# Fitting a minibinder to a tick lipid-recognition protein

The starting design is a 75-residue minibinder whose three helices and connecting loops sit against a largely hydrophobic patch of strands and loops. Its target is an MD-2-related lipid-recognition domain-containing protein from hard ticks (Ixodidae), possibly shown here as a single domain.

Target: MIRFAITVLLLGLALGQRRNIAYEDCGCNAKILSVEIEPCDSDPCVLKRGTTSKIHFTLIADQDSETASLSASIRMFLGFMMPIPGLESNLCKDIIQCPVVKGKTYTGVMEVAVPSFAPSMETSVQIKIVGDKGVSICTKSNVLIE

Starting design: GKELSEFDKFYLELEKKFKIEKGKVEFTPEQLEGVRKHFLKFLEEMYEEEGDEEMYELWKESFEENIKEVFEELQ

The two are predicted to dock like this:
Amino acid sequence: MIRFAITVLLLGLALGQRRNIAYEDCGCNAKILSVEIEPCDSDPCVLKRGTTSKIHFTLIADQDSETASLSASIRMFLGFMMPIPGLESNLCKDIIQCPVVKGKTYTGVMEVAVPSFAPSMETSVQIKIVGDKGVSICTKSNVLIE
Amino acid sequence: GKELSEFDKFYLELEKKFKIEKGKVEFTPEQLEGVRKHFLKFLEEMYEEEGDEEMYELWKESFEENIKEVFEELQ
């Protein structure tokens, strides 16, 4: 009984700060094993202005590629998708090891600053990763900014 | 009890001045043109405060691209 309580508590602490997120597939060719936001303890994740969040990912590569380019956008007023500034678009720089080898598993962490000027709203974020042979990842997910 | 961010204020002005509710995607051409002028001014003000030229140019260009697509659809 004490052993189950300790296990549940430890799992709760680990998952209470880091959460696998729901997303819509908009054109993935790679296989996503996991995508987690830290901190996050709800769905949608609540992202607090003036803080930094980490996105942990694990995926199986769909292509051999010398490059891996990230683009991220967020839905704003009038339904417009606007690019998220300040993100390192070159994943090969220090997020994953390139060249990318088809069929291999890649794990990485991206840091995202949530600026203090951001609006308080529920919205969607689109993430795309593009290699030499085209789109590898395309996902859409909801977030709540506070 | 949270302070309104710059974008919170921007969204309130969209609703008050242009009758565009947060999250709505339907709008008239008159509303769109009004929002265009208002957003460009808002971006200039943010650039003066934040000093982030890369963000300013990126968002201005992306916003104008969105506007162009909407006008082409109305044709």

Arg49 and residues numbered above 75 belong to the target, and all others named here belong to the binder. Helix 1 lies against Phe77 and the loop around Phe117, a binder loop meets Leu78, and helix 2 reaches Phe77 and Phe117. Helix 3 runs along the stretch from Phe80 to Pro85.

The structures are modeled, so every effect on binding is a prediction rather than a measurement. Each step is compared with the baseline, the best design up to that point.

## Contacts with the target's Arg49, Phe80 and Phe117

What happens when Ser5 becomes Thr? Just ahead of helix 1, this serine hydrogen-bonds to Arg49 and the backbone of Phe117 and Ala118, and rests against Phe117. The variant is expected to be a weaker binder. Thr keeps the bonds to the target backbone but only leans on Arg49, while Glu6 and Phe7 lose contacts with Phe117. The added methyl may crowd a snug polar site.

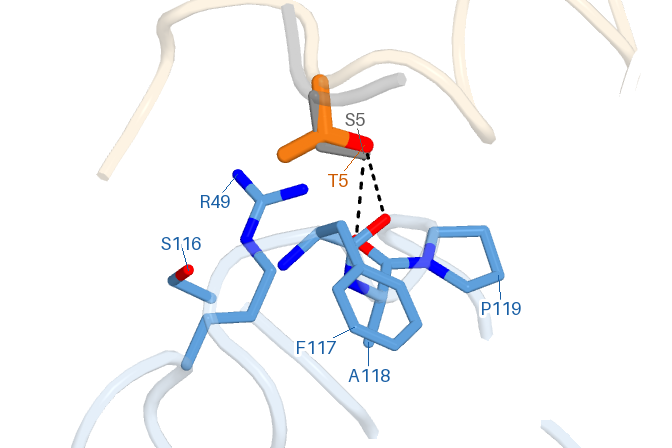
Ser5 to Thr near the target's Arg49 and Phe117, with the old side chain gray, the new one orange and target residues blue. These views use one predicted model apiece and draw its polar contacts as dashes; only those that persist from model to model count as bonds in the text.

How does the design respond to Ile67 to Leu, where helix 3 touches Phe80? The mutation is predicted to be harmless but no gain, so the baseline stays. Leu also meets Phe80, although Val25 slips off Leu78. This contact seems to accept either branching pattern.

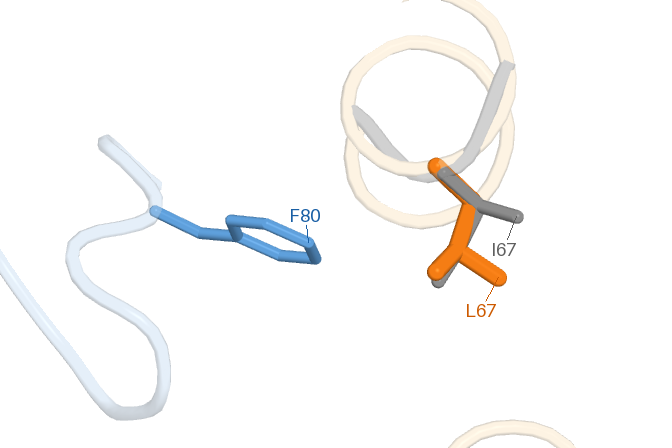
Ile67 to Leu beside the target's Phe80.

What about Met46 to Ile together with Trp59 to Tyr? Met46 reaches Phe117 from helix 2, while Trp59 in helix 3 covers Met82, Pro83 and Pro85 and hydrogen-bonds to the Pro83 backbone. The pair comes out far behind in the prediction. Ile has no lasting target contact, and Tyr keeps the prolines but loses Met82 and the hydrogen bond. Either loss could be responsible.

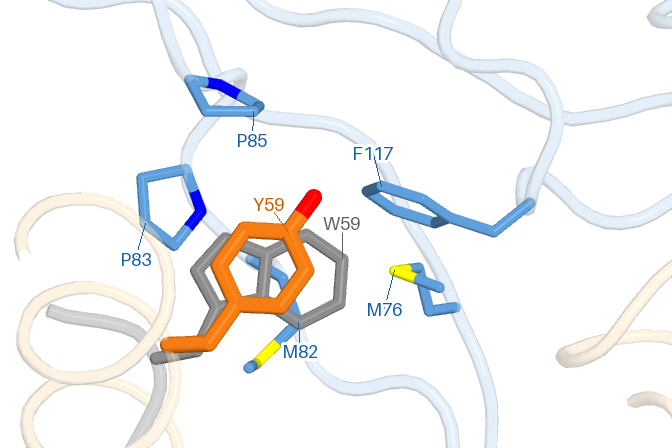
Trp59 to Tyr near the target's Met82, Pro83 and Pro85.

Suppose Ser5, with its bonds to Arg49 and the Phe117 loop, becomes Gln? A weaker binder is expected. Gln touches Phe117 but makes none of serine's hydrogen bonds. Taken with Thr, this suggests that the site suits a small, unbranched polar group.

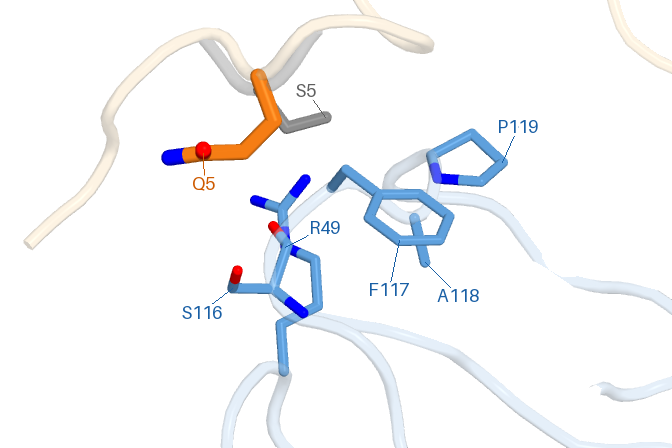
Ser5 to Gln beside the target's Arg49, Phe117 and Ala118.

What if Glu6 to Ala accompanies Trp59 to Tyr? Glu6 rests on Phe117 from helix 1, and Trp59 spans Met82, Pro83 and Pro85. The prediction is essentially level, and neither mutation is kept. Ala only grazes Phe117, while Tyr contacts Met82, Pro83 and Phe117 without the hydrogen bond. Since Tyr is tolerated here, suspicion for the earlier drop shifts toward Met46 to Ile.

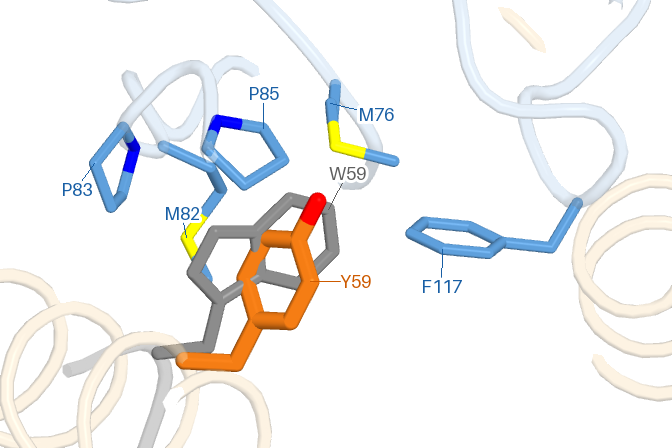
Trp59 to Tyr among the target's Met82, Pro83 and Phe117.

## Around the target's Phe77, Leu78 and Met82

What does Phe39 to His do, where helix 2 presses against Phe77 and Met82? It is predicted to be very harmful. The complex no longer takes a reliable pose, so new contacts cannot be read. A more polar ring probably fits poorly among these greasy side chains.

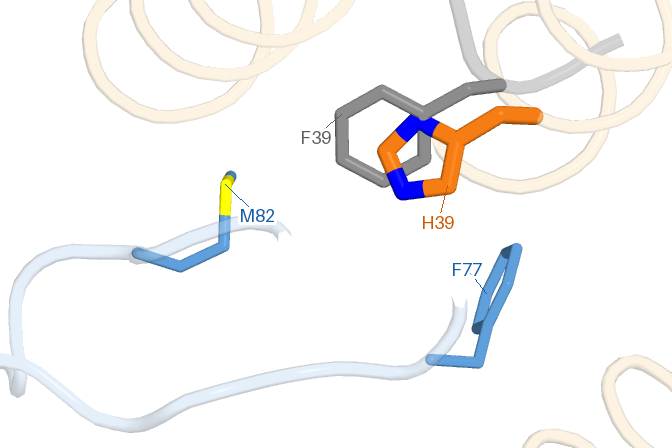
Phe39 to His near the target's Phe77 and Met82.

And Ser62 to Thr, where helix 3 meets Met82 and Pro83? Predicted binding hardly moves, leaving the baseline in place. Thr keeps both contacts, and apparently there is room for its methyl, though Asn66 loses a hydrogen bond to the Met81 backbone.

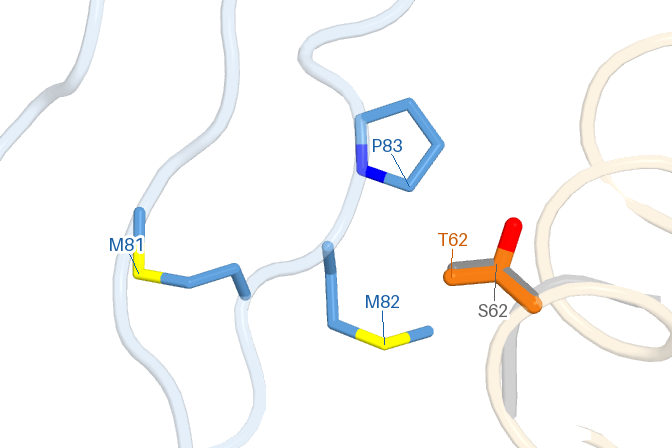
Ser62 to Thr beside the target's Met81, Met82 and Pro83.

How do Ile20 to Met and Met46 to Ala fare together? Ile20 touches Leu78 from a binder loop, and Met46 touches Phe117. This variant is expected to be a much weaker binder, and its placement is uncertain. Both hydrophobic contacts may be disturbed, but their effects cannot be separated.

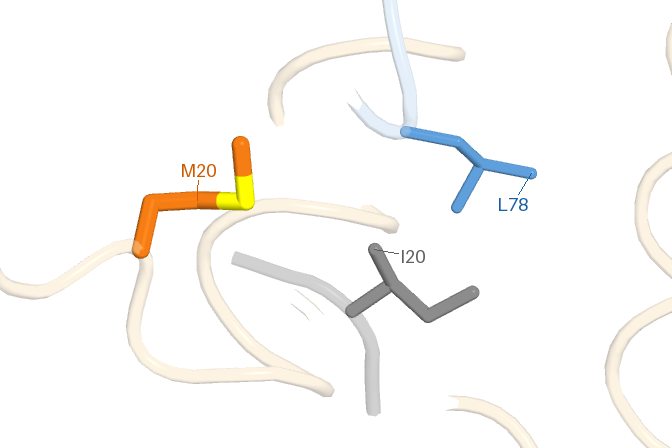
Ile20 to Met near the target's Leu78, with the variant laid onto the earlier design's pose.

What if that same Leu78 contact is changed alone, by Ile20 to Leu? The design falls far behind in the prediction. Leu does not stay against the target, and nearby Lys22 loses both Met121 and its bond to the Ser120 backbone. Isoleucine's shape, with its branch close to the backbone, may help position this loop.

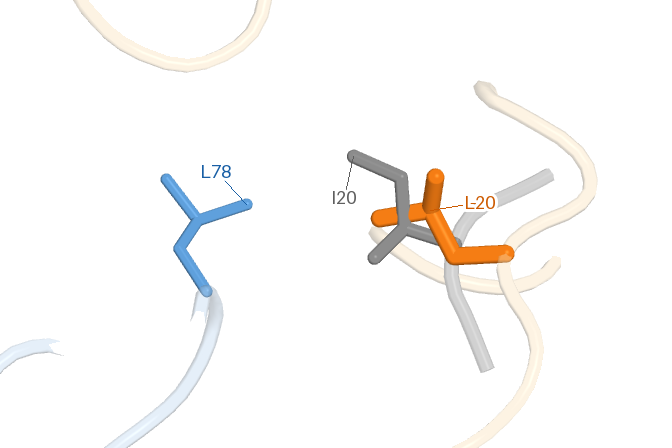
Ile20 to Leu beside the target's Leu78.

What follows from Glu6 to Asp with Ser62 to Arg? The old residues lie against Phe117 and against Met82 and Pro83, respectively. Together the mutations are predicted to be very harmful, and no dependable pose emerges. A long, charged Arg may clash with the hydrophobic strand, although Asp could also contribute.

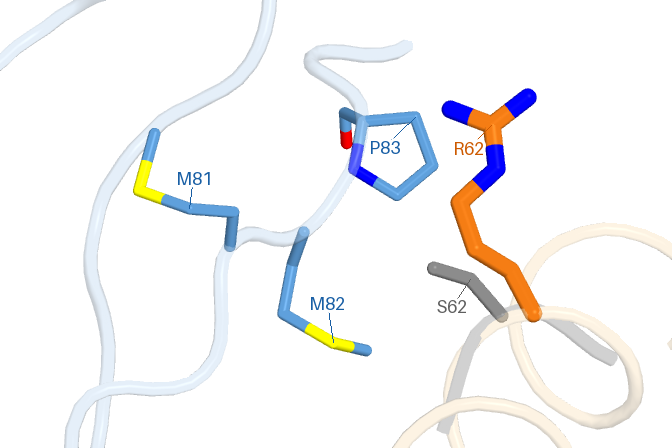
Ser62 to Arg near the target's Met82 and Pro83, with the variant laid onto the earlier design's pose.

## Along helix 3

What does Met55 to Phe bring to a position touching Pro85 and Phe117? The variant is expected to be a stronger binder and becomes the baseline. Phe keeps the same partners, while Phe39 loses contact with Met82 and Trp59 with the prolines' side chains. The contacts alone do not explain the gain, but a flat, rigid ring may fit these two rings better than flexible methionine does.

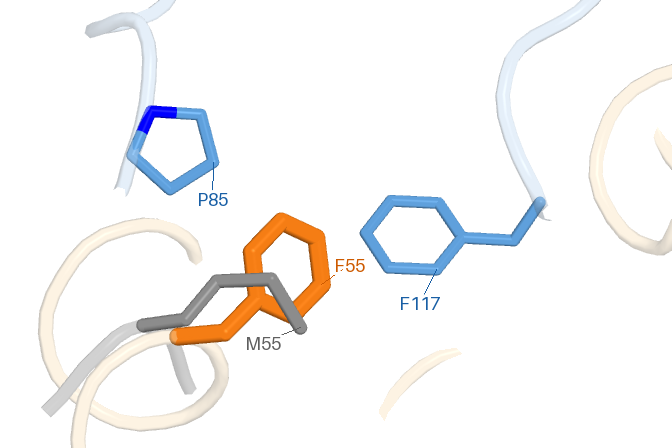
Met55 to Phe beside the target's Pro85 and Phe117.

Next, what of Phe63 to Leu, at a residue bridging Phe77 and Phe80? It comes out behind in the prediction. Leu retains only Phe80, and helix 1 contacts shift, with Leu14 trading Phe77 for Leu78. The larger ring is probably needed to reach both target phenylalanines.

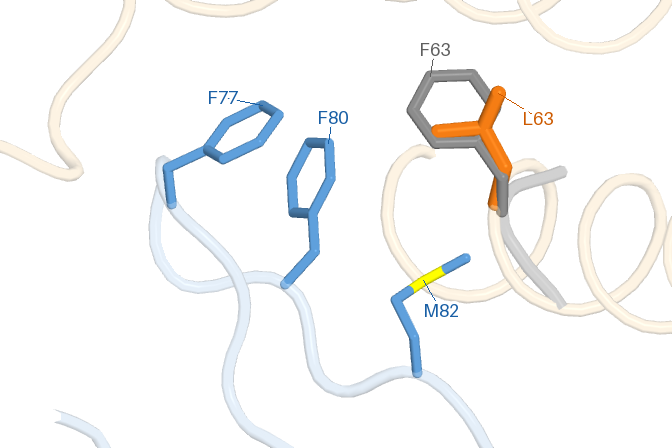
Phe63 to Leu near the target's Phe77, Phe80 and Met82.

How does Trp59 to Tyr behave by itself? In this baseline, Trp touches Met76 and Met82 and bonds to the Pro83 backbone. The swap is predicted to be harmless, with no advantage, and Trp stays. Tyr preserves these interactions and also rests on Pro83, suggesting that either polar aromatic can serve.

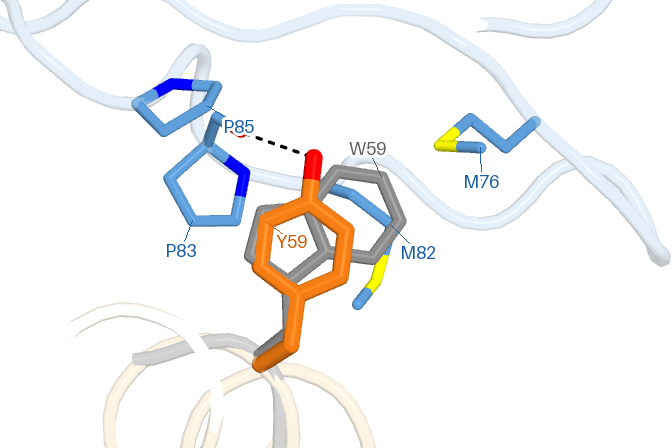
Trp59 to Tyr among the target's Met76, Met82 and Pro83.

What happens with Lys2 to Pro plus Ile67 to Val? Lys2, in the N-terminal loop, has no regular target partner, and Ile67 contacts Phe80. The pair comes out ahead in the prediction, and both mutations join Phe55 in the baseline. Pro just brushes Arg49, and Val still meets Phe80. A stiffer terminus or an easier fit at Phe80 might help, but neither mutation can be credited alone.

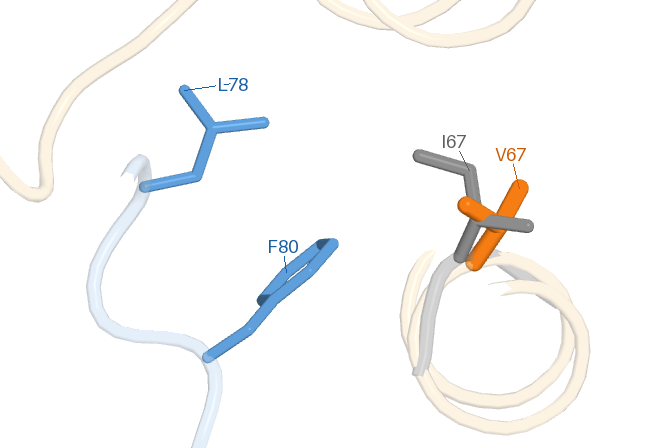
Ile67 to Val near the target's Leu78 and Phe80.

## Helix 1 and the surrounding contacts

Where do Phe10 to Tyr and Ser62 to Ala lead? Phe10 lies on Phe77, and Ser62 on Met82 and Pro83. The result is expected to be a weaker binder. Both new residues keep those partners, but Tyr11 loses Met76, Lys22 loses Met121 and Val35 loses Phe77. The surrounding packing seems to loosen, though it is unclear which mutation causes this.

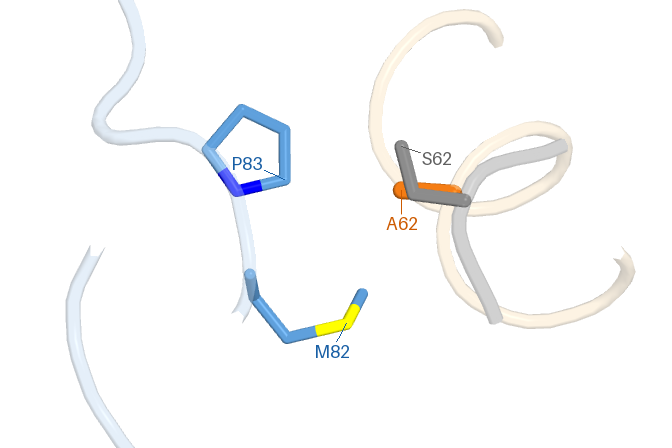
Ser62 to Ala beside the target's Met82 and Pro83.

What about Phe7 to Tyr with Leu14 to Ile? Phe7 nestles against Met76, Phe117 and Pro119, with a backbone-to-backbone hydrogen bond to Phe117, while Leu14 touches Phe77. The combination is predicted to be very harmful. Tyr exchanges Phe117 for Phe77, Ile loses steady contact, and Tyr11 no longer bonds to the Phe77 backbone. The extra hydroxyl, the altered branching or both may unseat helix 1.

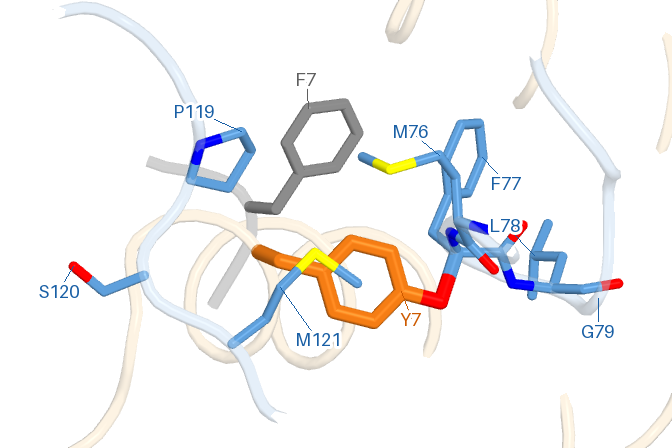
Phe7 to Tyr near the target's Met76, Phe77 and Pro119, with the old binder laid onto the new pose.

How do Phe27 to Met and Leu58 to Trp work out? Phe27 meets Leu78 from its loop, and Leu58 in helix 3 covers Pro83 and Pro85. The prediction puts this variant behind. Met keeps Leu78 and Trp adds Ile84, so lost target partners do not explain it. Touching more of the target is no guarantee of a better fit.

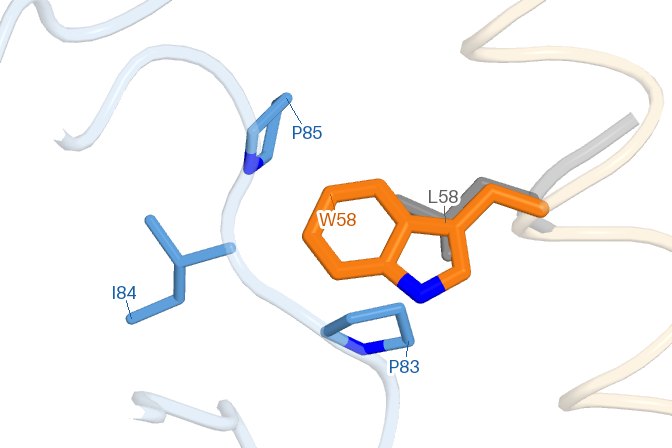
Leu58 to Trp beside the target's Pro83, Ile84 and Pro85.

What does Tyr11 to Ala do? Tyr11 contacts Met76, Phe77, Pro119 and Met121, and hydrogen-bonds to the Phe77 backbone. A much weaker binder is expected. Ala merely touches Phe77, and Ser5, Glu6 and Phe7 also lose interactions. The tyrosine appears to anchor helix 1 across the target's strands and loop.

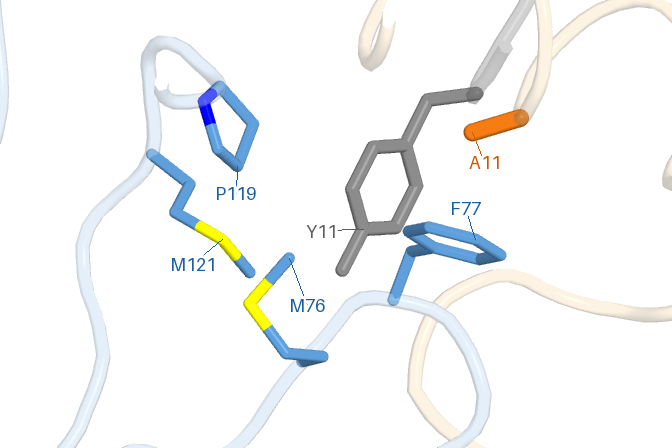
Tyr11 to Ala among the target's Met76, Phe77, Pro119 and Met121.

And if Tyr11 to Leu is paired with Leu58 to Trp, changing that anchor and the contact with Pro83 and Pro85? The design comes out far behind in the prediction. Leu11 reaches Phe77 and Pro119 but misses Met76, Met121 and the hydrogen bond, while Trp again adds Ile84. Given the Ala result, losing tyrosine is a likely cause, though Trp may share the blame.

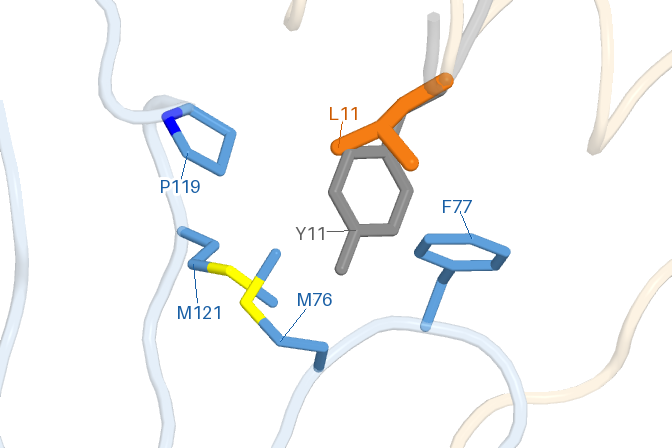
Tyr11 to Leu among the target's Met76, Phe77, Pro119 and Met121.

## What this target wants

The best design carries Lys2 to Pro, Met55 to Phe and Ile67 to Val. It has a confidently modeled interface and is expected to be a much stronger binder than the start.

Final design: GPELSEFDKFYLELEKKFKIEKGKVEFTPEQLEGVRKHFLKFLEEMYEEEGDEEFYELWKESFEENVKEVFEELQ

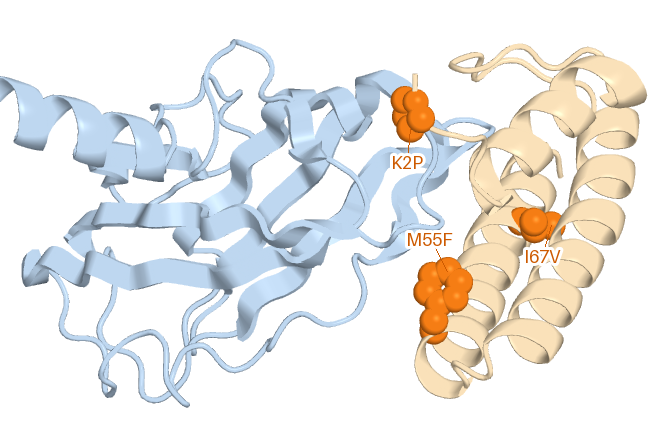
The whole final complex, with the target pale blue, the binder pale orange and side chains that differ from the start as orange spheres.

The predictions favor aromatic side chains against the target's exposed hydrophobic residues: Tyr11 between Phe77 and Pro119, Phe39 on Phe77, Phe63 across Phe77 and Phe80, and Phe55 against Pro85 and Phe117. They also favor Ile20 at Leu78 and a small Ser5 bonding to Arg49 and the loop backbone. Phe7, Leu14 and Met46 look worth keeping, although they were changed only in pairs.

There is more freedom along helix 3, where position 59 accepts Trp or Tyr, 62 accepts Ser or Thr, and 67 takes Ile, Leu or, alongside Pro2, Val. The predictions argue against enlarging Ser5, reshaping Ile20, shrinking Tyr11 or Phe63, and placing a polar ring at 39. With less certainty, they also discourage a bulky charge at 62.